# Fitting a minibinder to a Nocardia DUF1048 protein

A lone tryptophan stood out on the target, a DUF1048 domain-containing protein from Nocardia wallacei, with basic side chains along its helix and hydrophobic ones nearby. A 70-residue minibinder met this surface with its second, third and fourth helices.

Target sequence: MGIRDIVEGKREWRAHMARVKSLPSDYQIVYQEMQKYFFKVGPVELADGSLLSGVVDFFEEGVADGKGVMELIGDDVAAFCDDLIKDSPTYADIYQAAAREATPGTK

Starting binder sequence: SNLSIKERVKILIRIIISIVGGTEYLEEILREVEEEDDDDDDDDAQYLLLILAHYVGENYPEVYPLFLQF

Predicted structure:
Amino acid sequence: MGIRDIVEGKREWRAHMARVKSLPSDYQIVYQEMQKYFFKVGPVELADGSLLSGVVDFFEEGVADGKGVMELIGDDVAAFCDDLIKDSPTYADIYQAAAREATPGTK
Amino acid sequence: SNLSIKERVKILIRIIISIVGGTEYLEEILREVEEEDDDDDDDDAQYLLLILAHYVGENYPEVYPLFLQF
């Protein structure tokens, strides 16, 4: 991965964020909460971009259906995020598993 | 509390480098953050945070908890 790849990735990210900024304001607020949550949790699938682009796809469908964002996802954003990534390992899970193997006898 | 996302990412990268060493890719990300224009939206800094988190998660998962505090 070189400097040219970072520049191209920035352009793709800007295009992605332009889609987000075109959403109604209630959707944008929730998107930012979801993005922040995913960065902290660190699901492995975050890296290929399909998780966040899929969220925007889903939100665009909700807008087209005339739904408010909380009508679409419910009132617990973290619970919705957890459901989306329930089958994806997180980097924290991988670290905790590795630490357990390195020190068998700790709980 | 008045630090921009760009400055917070820069600090985070430097902490990571101090723990795991300055790999070529970490130093490249740091260089990109240092070159960012203050007039840019936070989008570029968030992208650099994303690729930093991916790199750290793949190669140095033991320090990934640092992102919990970001």

A script made each round's changes to the best design so far, which also served as the comparison. The structures and binding effects, however plausible, were computed and never measured.

## Round 1: Positions 25 and 28

Once the binder had leucine in place of both Tyr25 and Glu28, predicted affinity was higher. On helix 2, Leu25 reached the target's Met1, whereas tyrosine had only grazed its Ile6. Leu28 gave up a backbone hydrogen bond but still covered target Gly2, Ile3 and Ile6, a greasy patch that probably suited it better than glutamate. Both changes were kept.

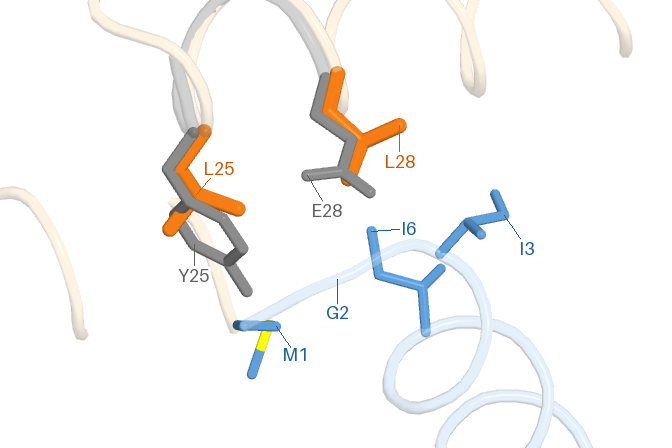
Leucines in place of Tyr25 and Glu28 near target Met1, Ile3 and Ile6, with old side chains gray, new ones orange and target residues blue. The close-ups each come from a single predicted structure, whose polar contacts are dashed; the text counts only contacts that most of the models share.

## Round 2: Positions 47, 48 and 49

Phenylalanine in place of Tyr47, with valine in place of both Leu48 and Leu49, gave a large predicted affinity loss. On helix 3, the new ring stayed against target Trp13 but left Ile6. Val48 fell short of target Lys10, while Val49 still met Phe39. Thinner packing seemed responsible, though no single change could be blamed.

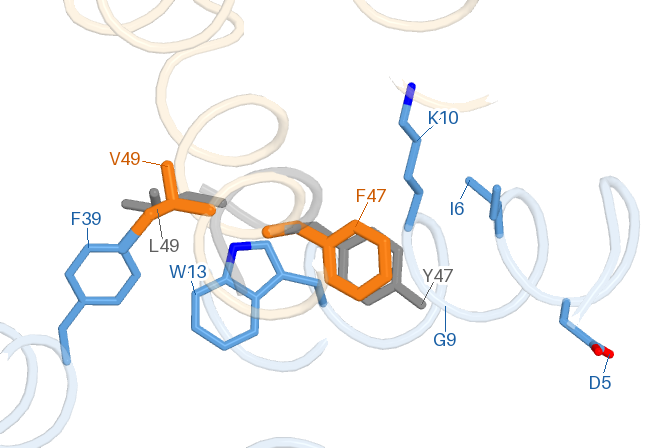
Phenylalanine in place of Tyr47 and valine in place of Leu49, with target Ile6, Lys10, Trp13 and Phe39.

## Round 3: Positions 47 and 58

Predicted affinity for the variant with histidine in place of Tyr47 and isoleucine in place of Glu58 went down sharply. The smaller ring no longer reached target Ile6, and Ile58 lost glutamate's hydrogen bond and packing with target Tyr91. Either could have mattered.

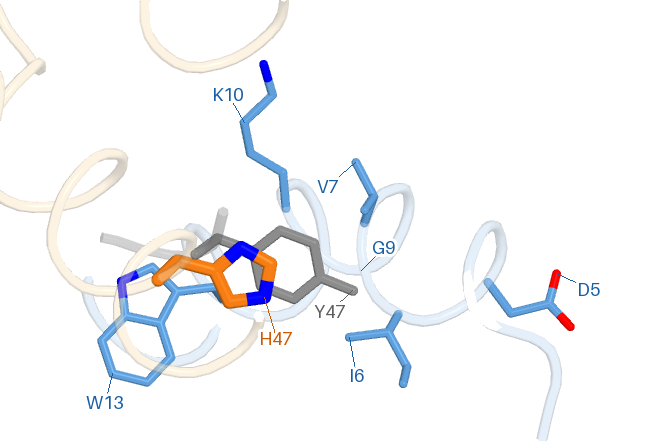
Histidine in place of Tyr47, with target Ile6, Gly9, Lys10 and Trp13.

## Round 4: Position 50

The computed effect of alanine in place of Leu50 was a large decrease in binding. From the middle of helix 3, leucine had bridged the target's Trp13, Phe39 and Leu46, whereas alanine reached only Phe39. A methyl group presumably left this hydrophobic hollow underfilled.

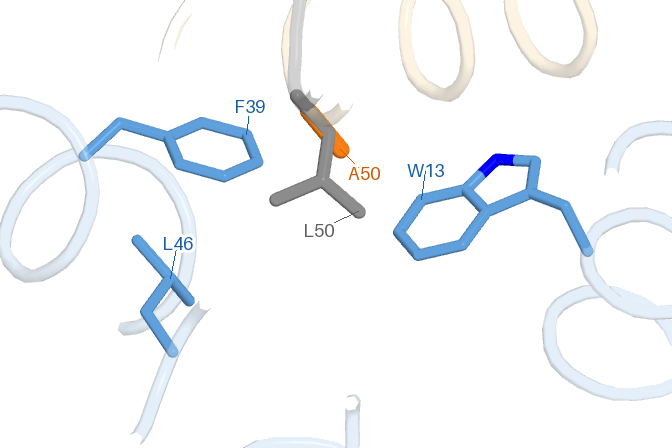
Alanine in place of Leu50, with target Trp13, Phe39 and Leu46.

## Round 5: Position 47

With glutamine in place of Tyr47, recognition of the target was predicted to deteriorate badly. Tyrosine had lain across target Ile6, Gly9, Lys10 and Trp13, where the glycine left room for a broad ring. The variant could not be placed reliably, so I could only infer that a flexible amide made a poor substitute.

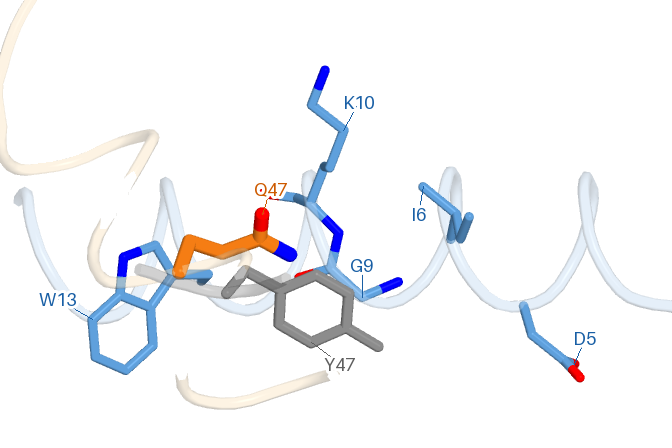
Glutamine in place of Tyr47, with target Ile6, Gly9, Lys10 and Trp13.

## Round 6: Position 49

The variant with lysine in place of Leu49 was expected to lose affinity. Both side chains leaned on target Phe39, so the contacts did not explain the drop. Bringing a charge to a hydrophobic edge may have carried a cost.

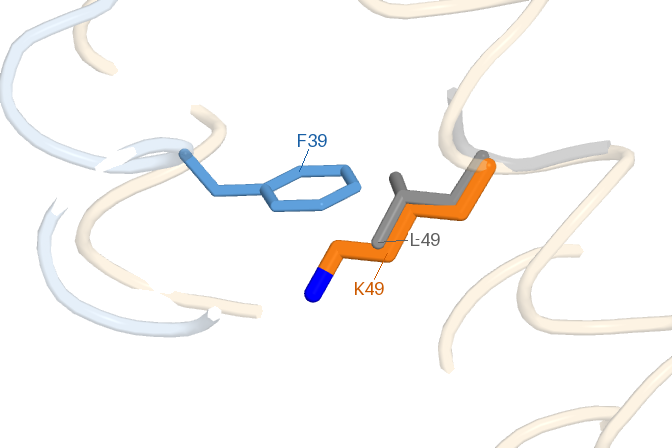
Lysine in place of Leu49, with target Phe39.

## Round 7: Positions 43 and 57

Once methionine stood in place of Asp43 and alanine in place of Gly57, predicted affinity was much lower. Met43 spread over target Trp13, Arg14 and Met17 but forfeited the salt bridge to Lys21. Farther along helix 3, Ala57 pressed against target Tyr91, while the binder's Tyr64 and Leu68 lost contacts around target Phe39 to Gly42. Lost charge pairing or a displaced helix 4 could have been responsible.

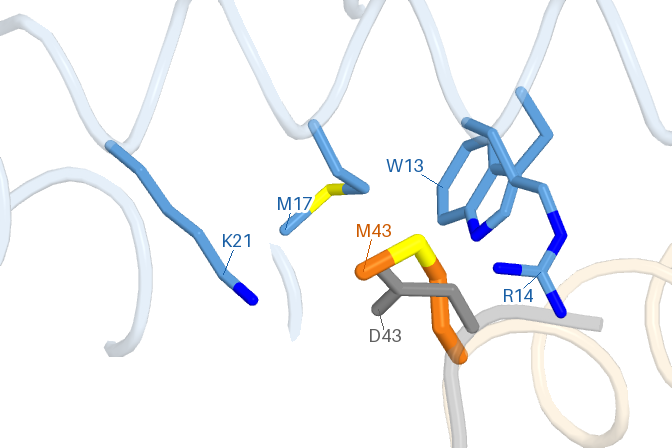
Methionine in place of Asp43, with target Trp13, Arg14, Met17 and Lys21.

## Round 8: Position 53

Isoleucine in place of Ala53 gave a predicted affinity gain. Alanine had scarcely reached target Tyr91, whereas isoleucine settled against Phe39, probably filling spare space beside helix 3. The binder's Gln46 also gained a hydrogen bond to target Trp13, and its Tyr64 another to the backbone of target Lys40. The change was carried forward.

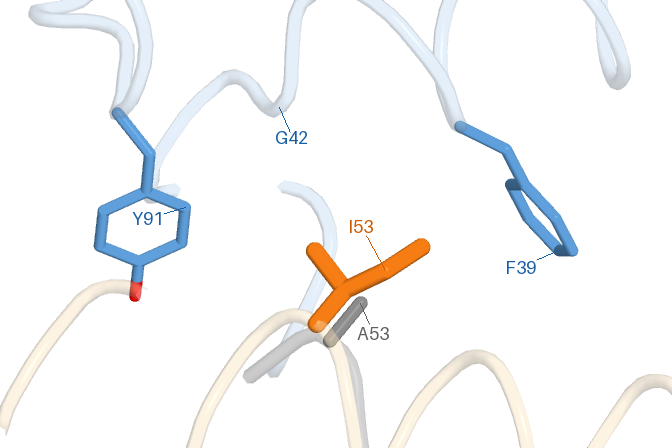
Isoleucine in place of Ala53, with target Phe39, Gly42 and Tyr91.

## Round 9: Positions 28, 32 and 44

Predicted affinity with glutamate in place of Leu28, glutamine in place of Glu32 and tyrosine in place of Asp44 went down steeply. The salt bridges from Glu32 to target Lys10 and from Asp44 to target Arg14 disappeared, and Glu28 held only Ile3 of the target's amino-terminal patch. Both charge pairing and hydrophobic cover appeared to suffer.

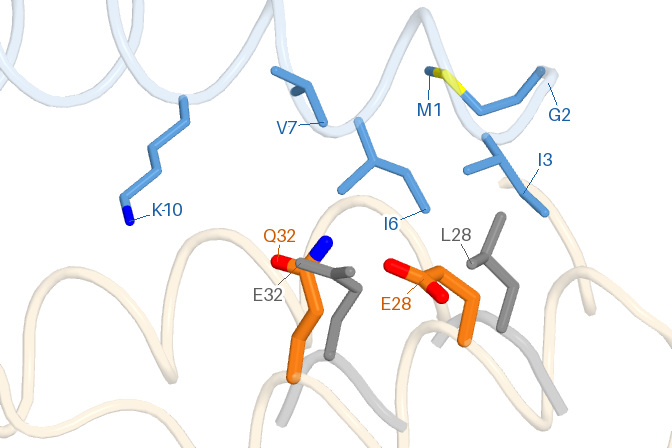
Glutamate in place of Leu28 and glutamine in place of Glu32, with target Ile3, Ile6 and Lys10.

## Round 10: Positions 32, 44 and 65

For threonine in place of Glu32, glutamate in place of Asp44 and valine in place of Pro65, the computed result was a large decrease in binding. The original acids had paired with target Lys10 and Arg14, and the helix 4 proline had rested on target Tyr95. No trustworthy arrangement emerged to show which change mattered.

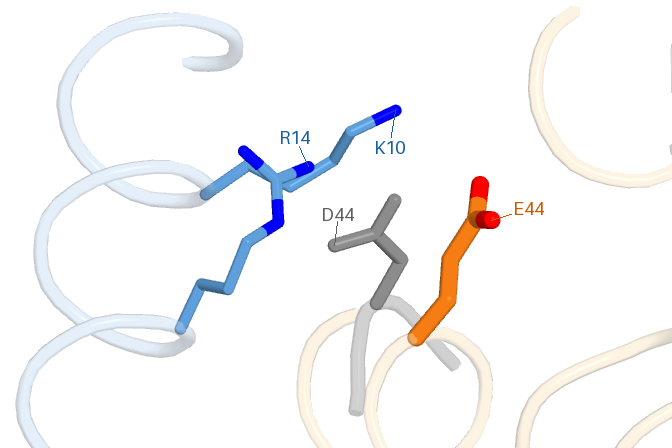
Glutamate in place of Asp44, with target Lys10 and Arg14.

## Round 11: Positions 53, 54 and 62

With lysine in place of Ile53, valine in place of His54 and histidine in place of Glu62, recognition was predicted to deteriorate severely. Lys53 traded packing against target Phe39 for a hydrogen bond to its backbone, Val54 could not hydrogen-bond to target Tyr91, and position 62 remained peripheral. The binder's Leu49 and Leu50 also lost contacts, suggesting a loosened hydrophobic center.

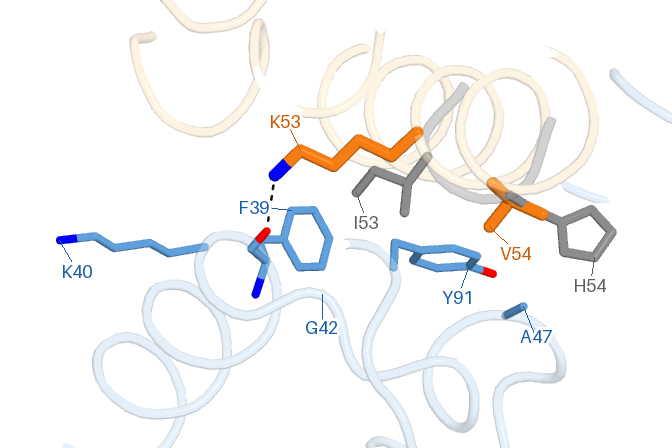
Lysine in place of Ile53 and valine in place of His54, with target Phe39, Ala47 and Tyr91.

## Round 12: Positions 54, 62 and 69

The variant with isoleucine in place of His54, histidine in place of Glu62 and asparagine in place of Gln69 was expected to gain affinity. Ile54 stayed on target Ala47 without histidine's hydrogen bond to Tyr91. On helix 4, His62 only brushed target Tyr95 and Asn69 made no lasting contact, much like their predecessors. The contacts offered no clear reason for the gain. All three changes were kept.

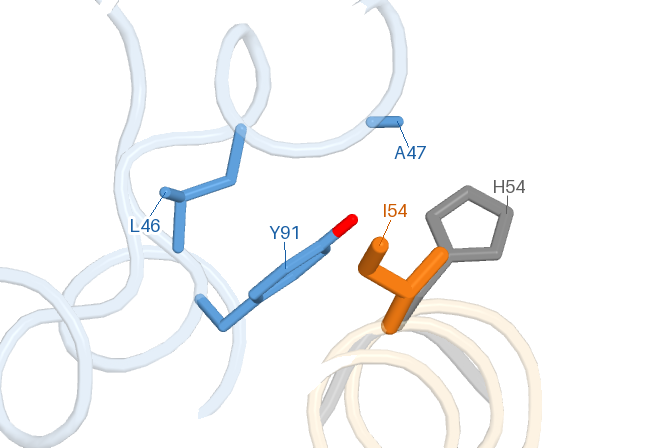
Isoleucine in place of His54, with target Leu46, Ala47 and Tyr91.

## Round 13: Position 47

Once phenylalanine was in place of Tyr47, predicted affinity was essentially unchanged. The ring covered the same target residues, Ile6 included, so the hydroxyl seemed dispensable. That cast suspicion on the valines of round 2, although the surrounding sequence had since changed. Tyrosine stayed.

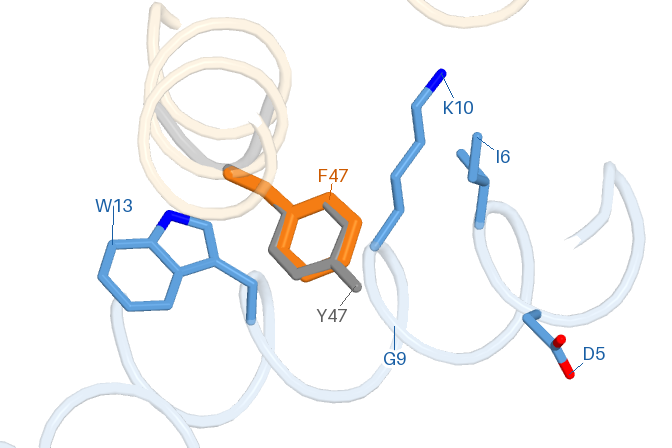
Phenylalanine in place of Tyr47, with target Ile6, Gly9, Lys10 and Trp13.

## Round 14: Positions 47, 53 and 58

Arginine in place of Tyr47, proline in place of Ile53 and lysine in place of Glu58 gave a large predicted affinity loss. The old side chains had engaged target Trp13, Phe39 and Tyr91, but the new complex was too uncertain to read. Proline may have disrupted helix 3, and arginine was probably unwelcome beside target Lys10.

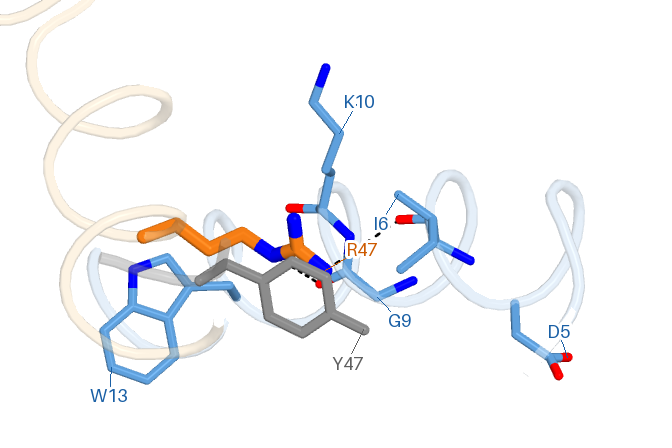
Arginine in place of Tyr47, with target Ile6, Gly9, Lys10 and Trp13.

## Round 15: Positions 25, 53 and 62

Predicted affinity with methionine in place of both Leu25 and His62, and phenylalanine in place of Ile53, went far down. The methionines preserved their predecessors' contacts. Phe53 kept target Tyr91 but left Phe39 for Gly42 and Leu46, and the binder's Tyr64 came off target Val41. The ring may have been too bulky, though it was not tested alone.

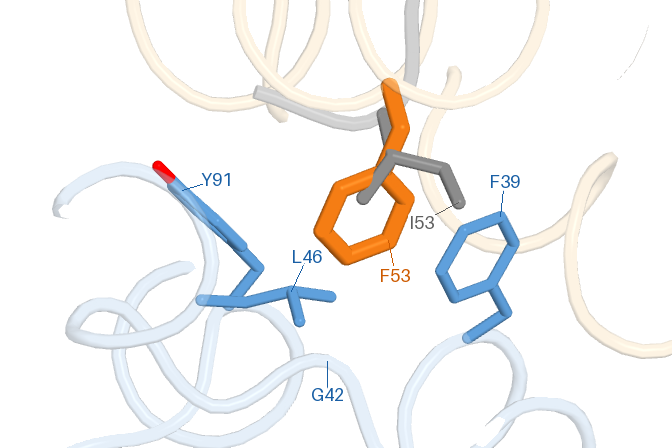
Phenylalanine in place of Ile53, with target Phe39, Gly42, Leu46 and Tyr91.

## Round 16: Positions 50 and 53

The computed effect of tryptophan in place of Leu50 and arginine in place of Ile53 was a steep decrease in binding. Trp50 lay against target Leu46 and Ala47, abandoning Trp13 and Phe39. Arg53, like lysine earlier, exchanged packing for a hydrogen bond to the target's Phe39 backbone. Larger side chains apparently could not reproduce the aliphatic fit.

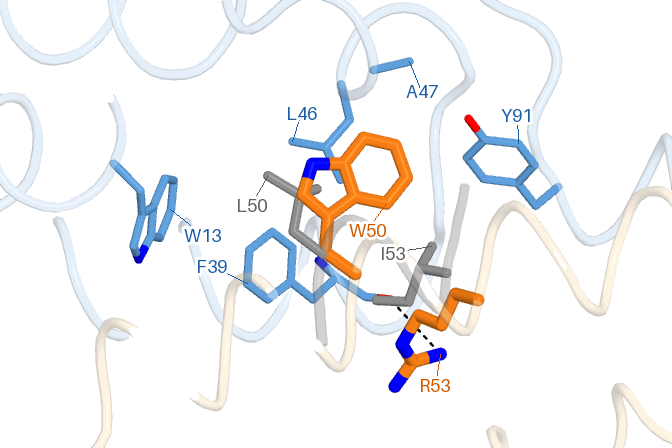
Tryptophan in place of Leu50 and arginine in place of Ile53, with target Trp13, Phe39, Leu46 and Tyr91.

## Round 17: Positions 28 and 43

With phenylalanine in place of Leu28 and leucine in place of Asp43, recognition was predicted to deteriorate. Phe28 lost touch with target Gly2, while Leu43 kept target Met17 but could not pair with Lys21. As in round 7, removing that salt bridge accompanied a setback, but a second change again clouded the cause.

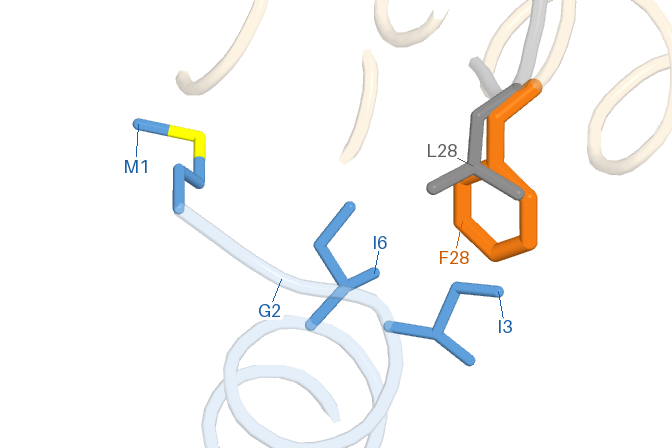
Phenylalanine in place of Leu28, with target Gly2, Ile3 and Ile6.

## Round 18: Position 58

The variant with glutamine in place of Glu58 was expected to keep roughly the affinity of the best design so far. Late in helix 3, glutamine still rested against target Tyr91 without the hydrogen bond, suggesting that neither bond nor charge contributed much. Glutamate was retained.

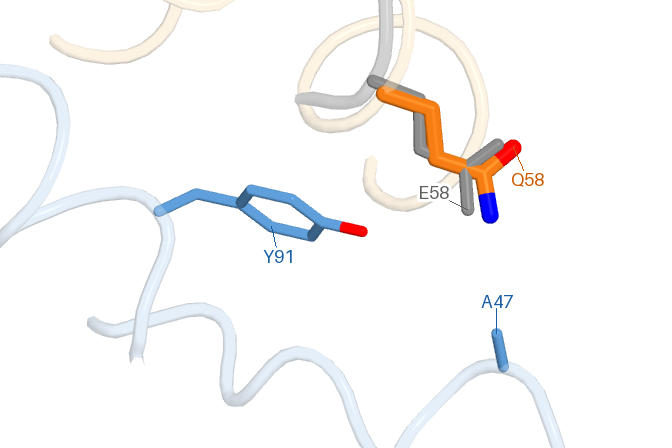
Glutamine in place of Glu58, with target Ala47 and Tyr91.

## Round 19: Positions 24 and 58

Once the binder had lysine in place of Glu24 and glutamine in place of Glu58, predicted affinity was about the same. Position 24 on helix 2 had no persistent contact with either charge, which probably explained its tolerance, and Gln58 again lay against target Tyr91. Neither change was adopted.

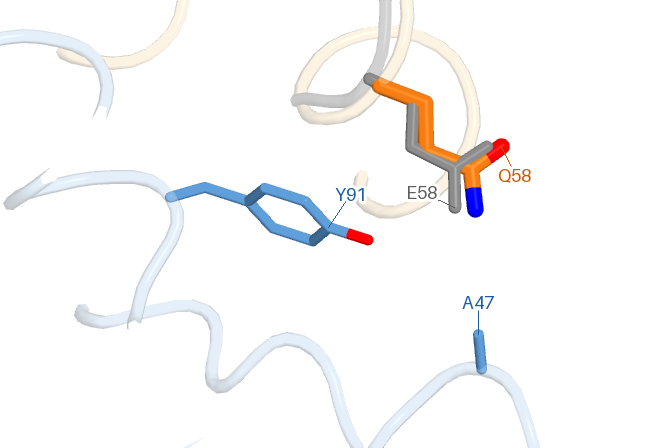
Glutamine in place of Glu58, beside target Ala47 and Tyr91.

## What the target wanted

The best design overall came from round 12 and was predicted to bind far better than the start. It carried Leu25, Leu28, Ile53, Ile54, His62 and Asn69.

Final binder sequence: SNLSIKERVKILIRIIISIVGGTELLELILREVEEEDDDDDDDDAQYLLLILIIYVGENYPHVYPLFLNF

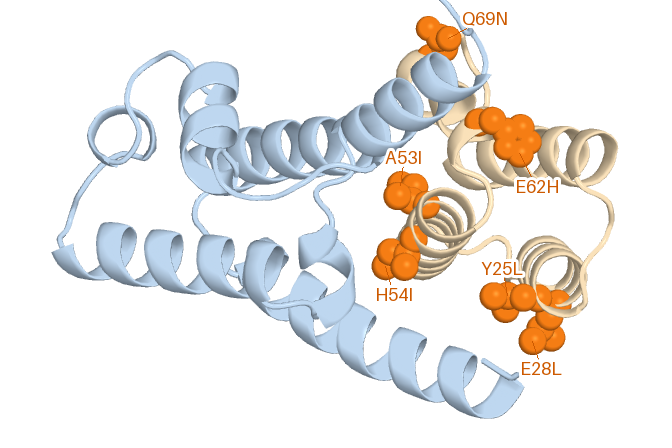
The final complex, with the target pale blue, the binder pale orange and side chains that differ from the start as orange spheres.

The predictions favored a closely fitted hydrophobic face on the binder's helix 3. That meant tyrosine or phenylalanine at 47 over target Gly9 and Trp13, leucine at 50 among target Trp13, Phe39 and Leu46, and leucine at 49 and isoleucine at 53 against target Phe39. Leucines at 25 and 28 on the target's amino terminus, and isoleucine at 54 on its Ala47, were favored only as parts of combined changes.

Around that center, the better models kept the binder's Glu32, Asp43 and Asp44 paired with target Lys10, Lys21 and Arg14 respectively, and its Tyr64 hydrogen-bonded to the target backbone, though none was tested alone. Binder positions 24 and 58 tolerated some polar replacements. The predictions argued directly against glutamine at 47, alanine at 50 and lysine at 49, and less directly against removing those three acids or putting a charged, aromatic or helix-breaking residue at 53.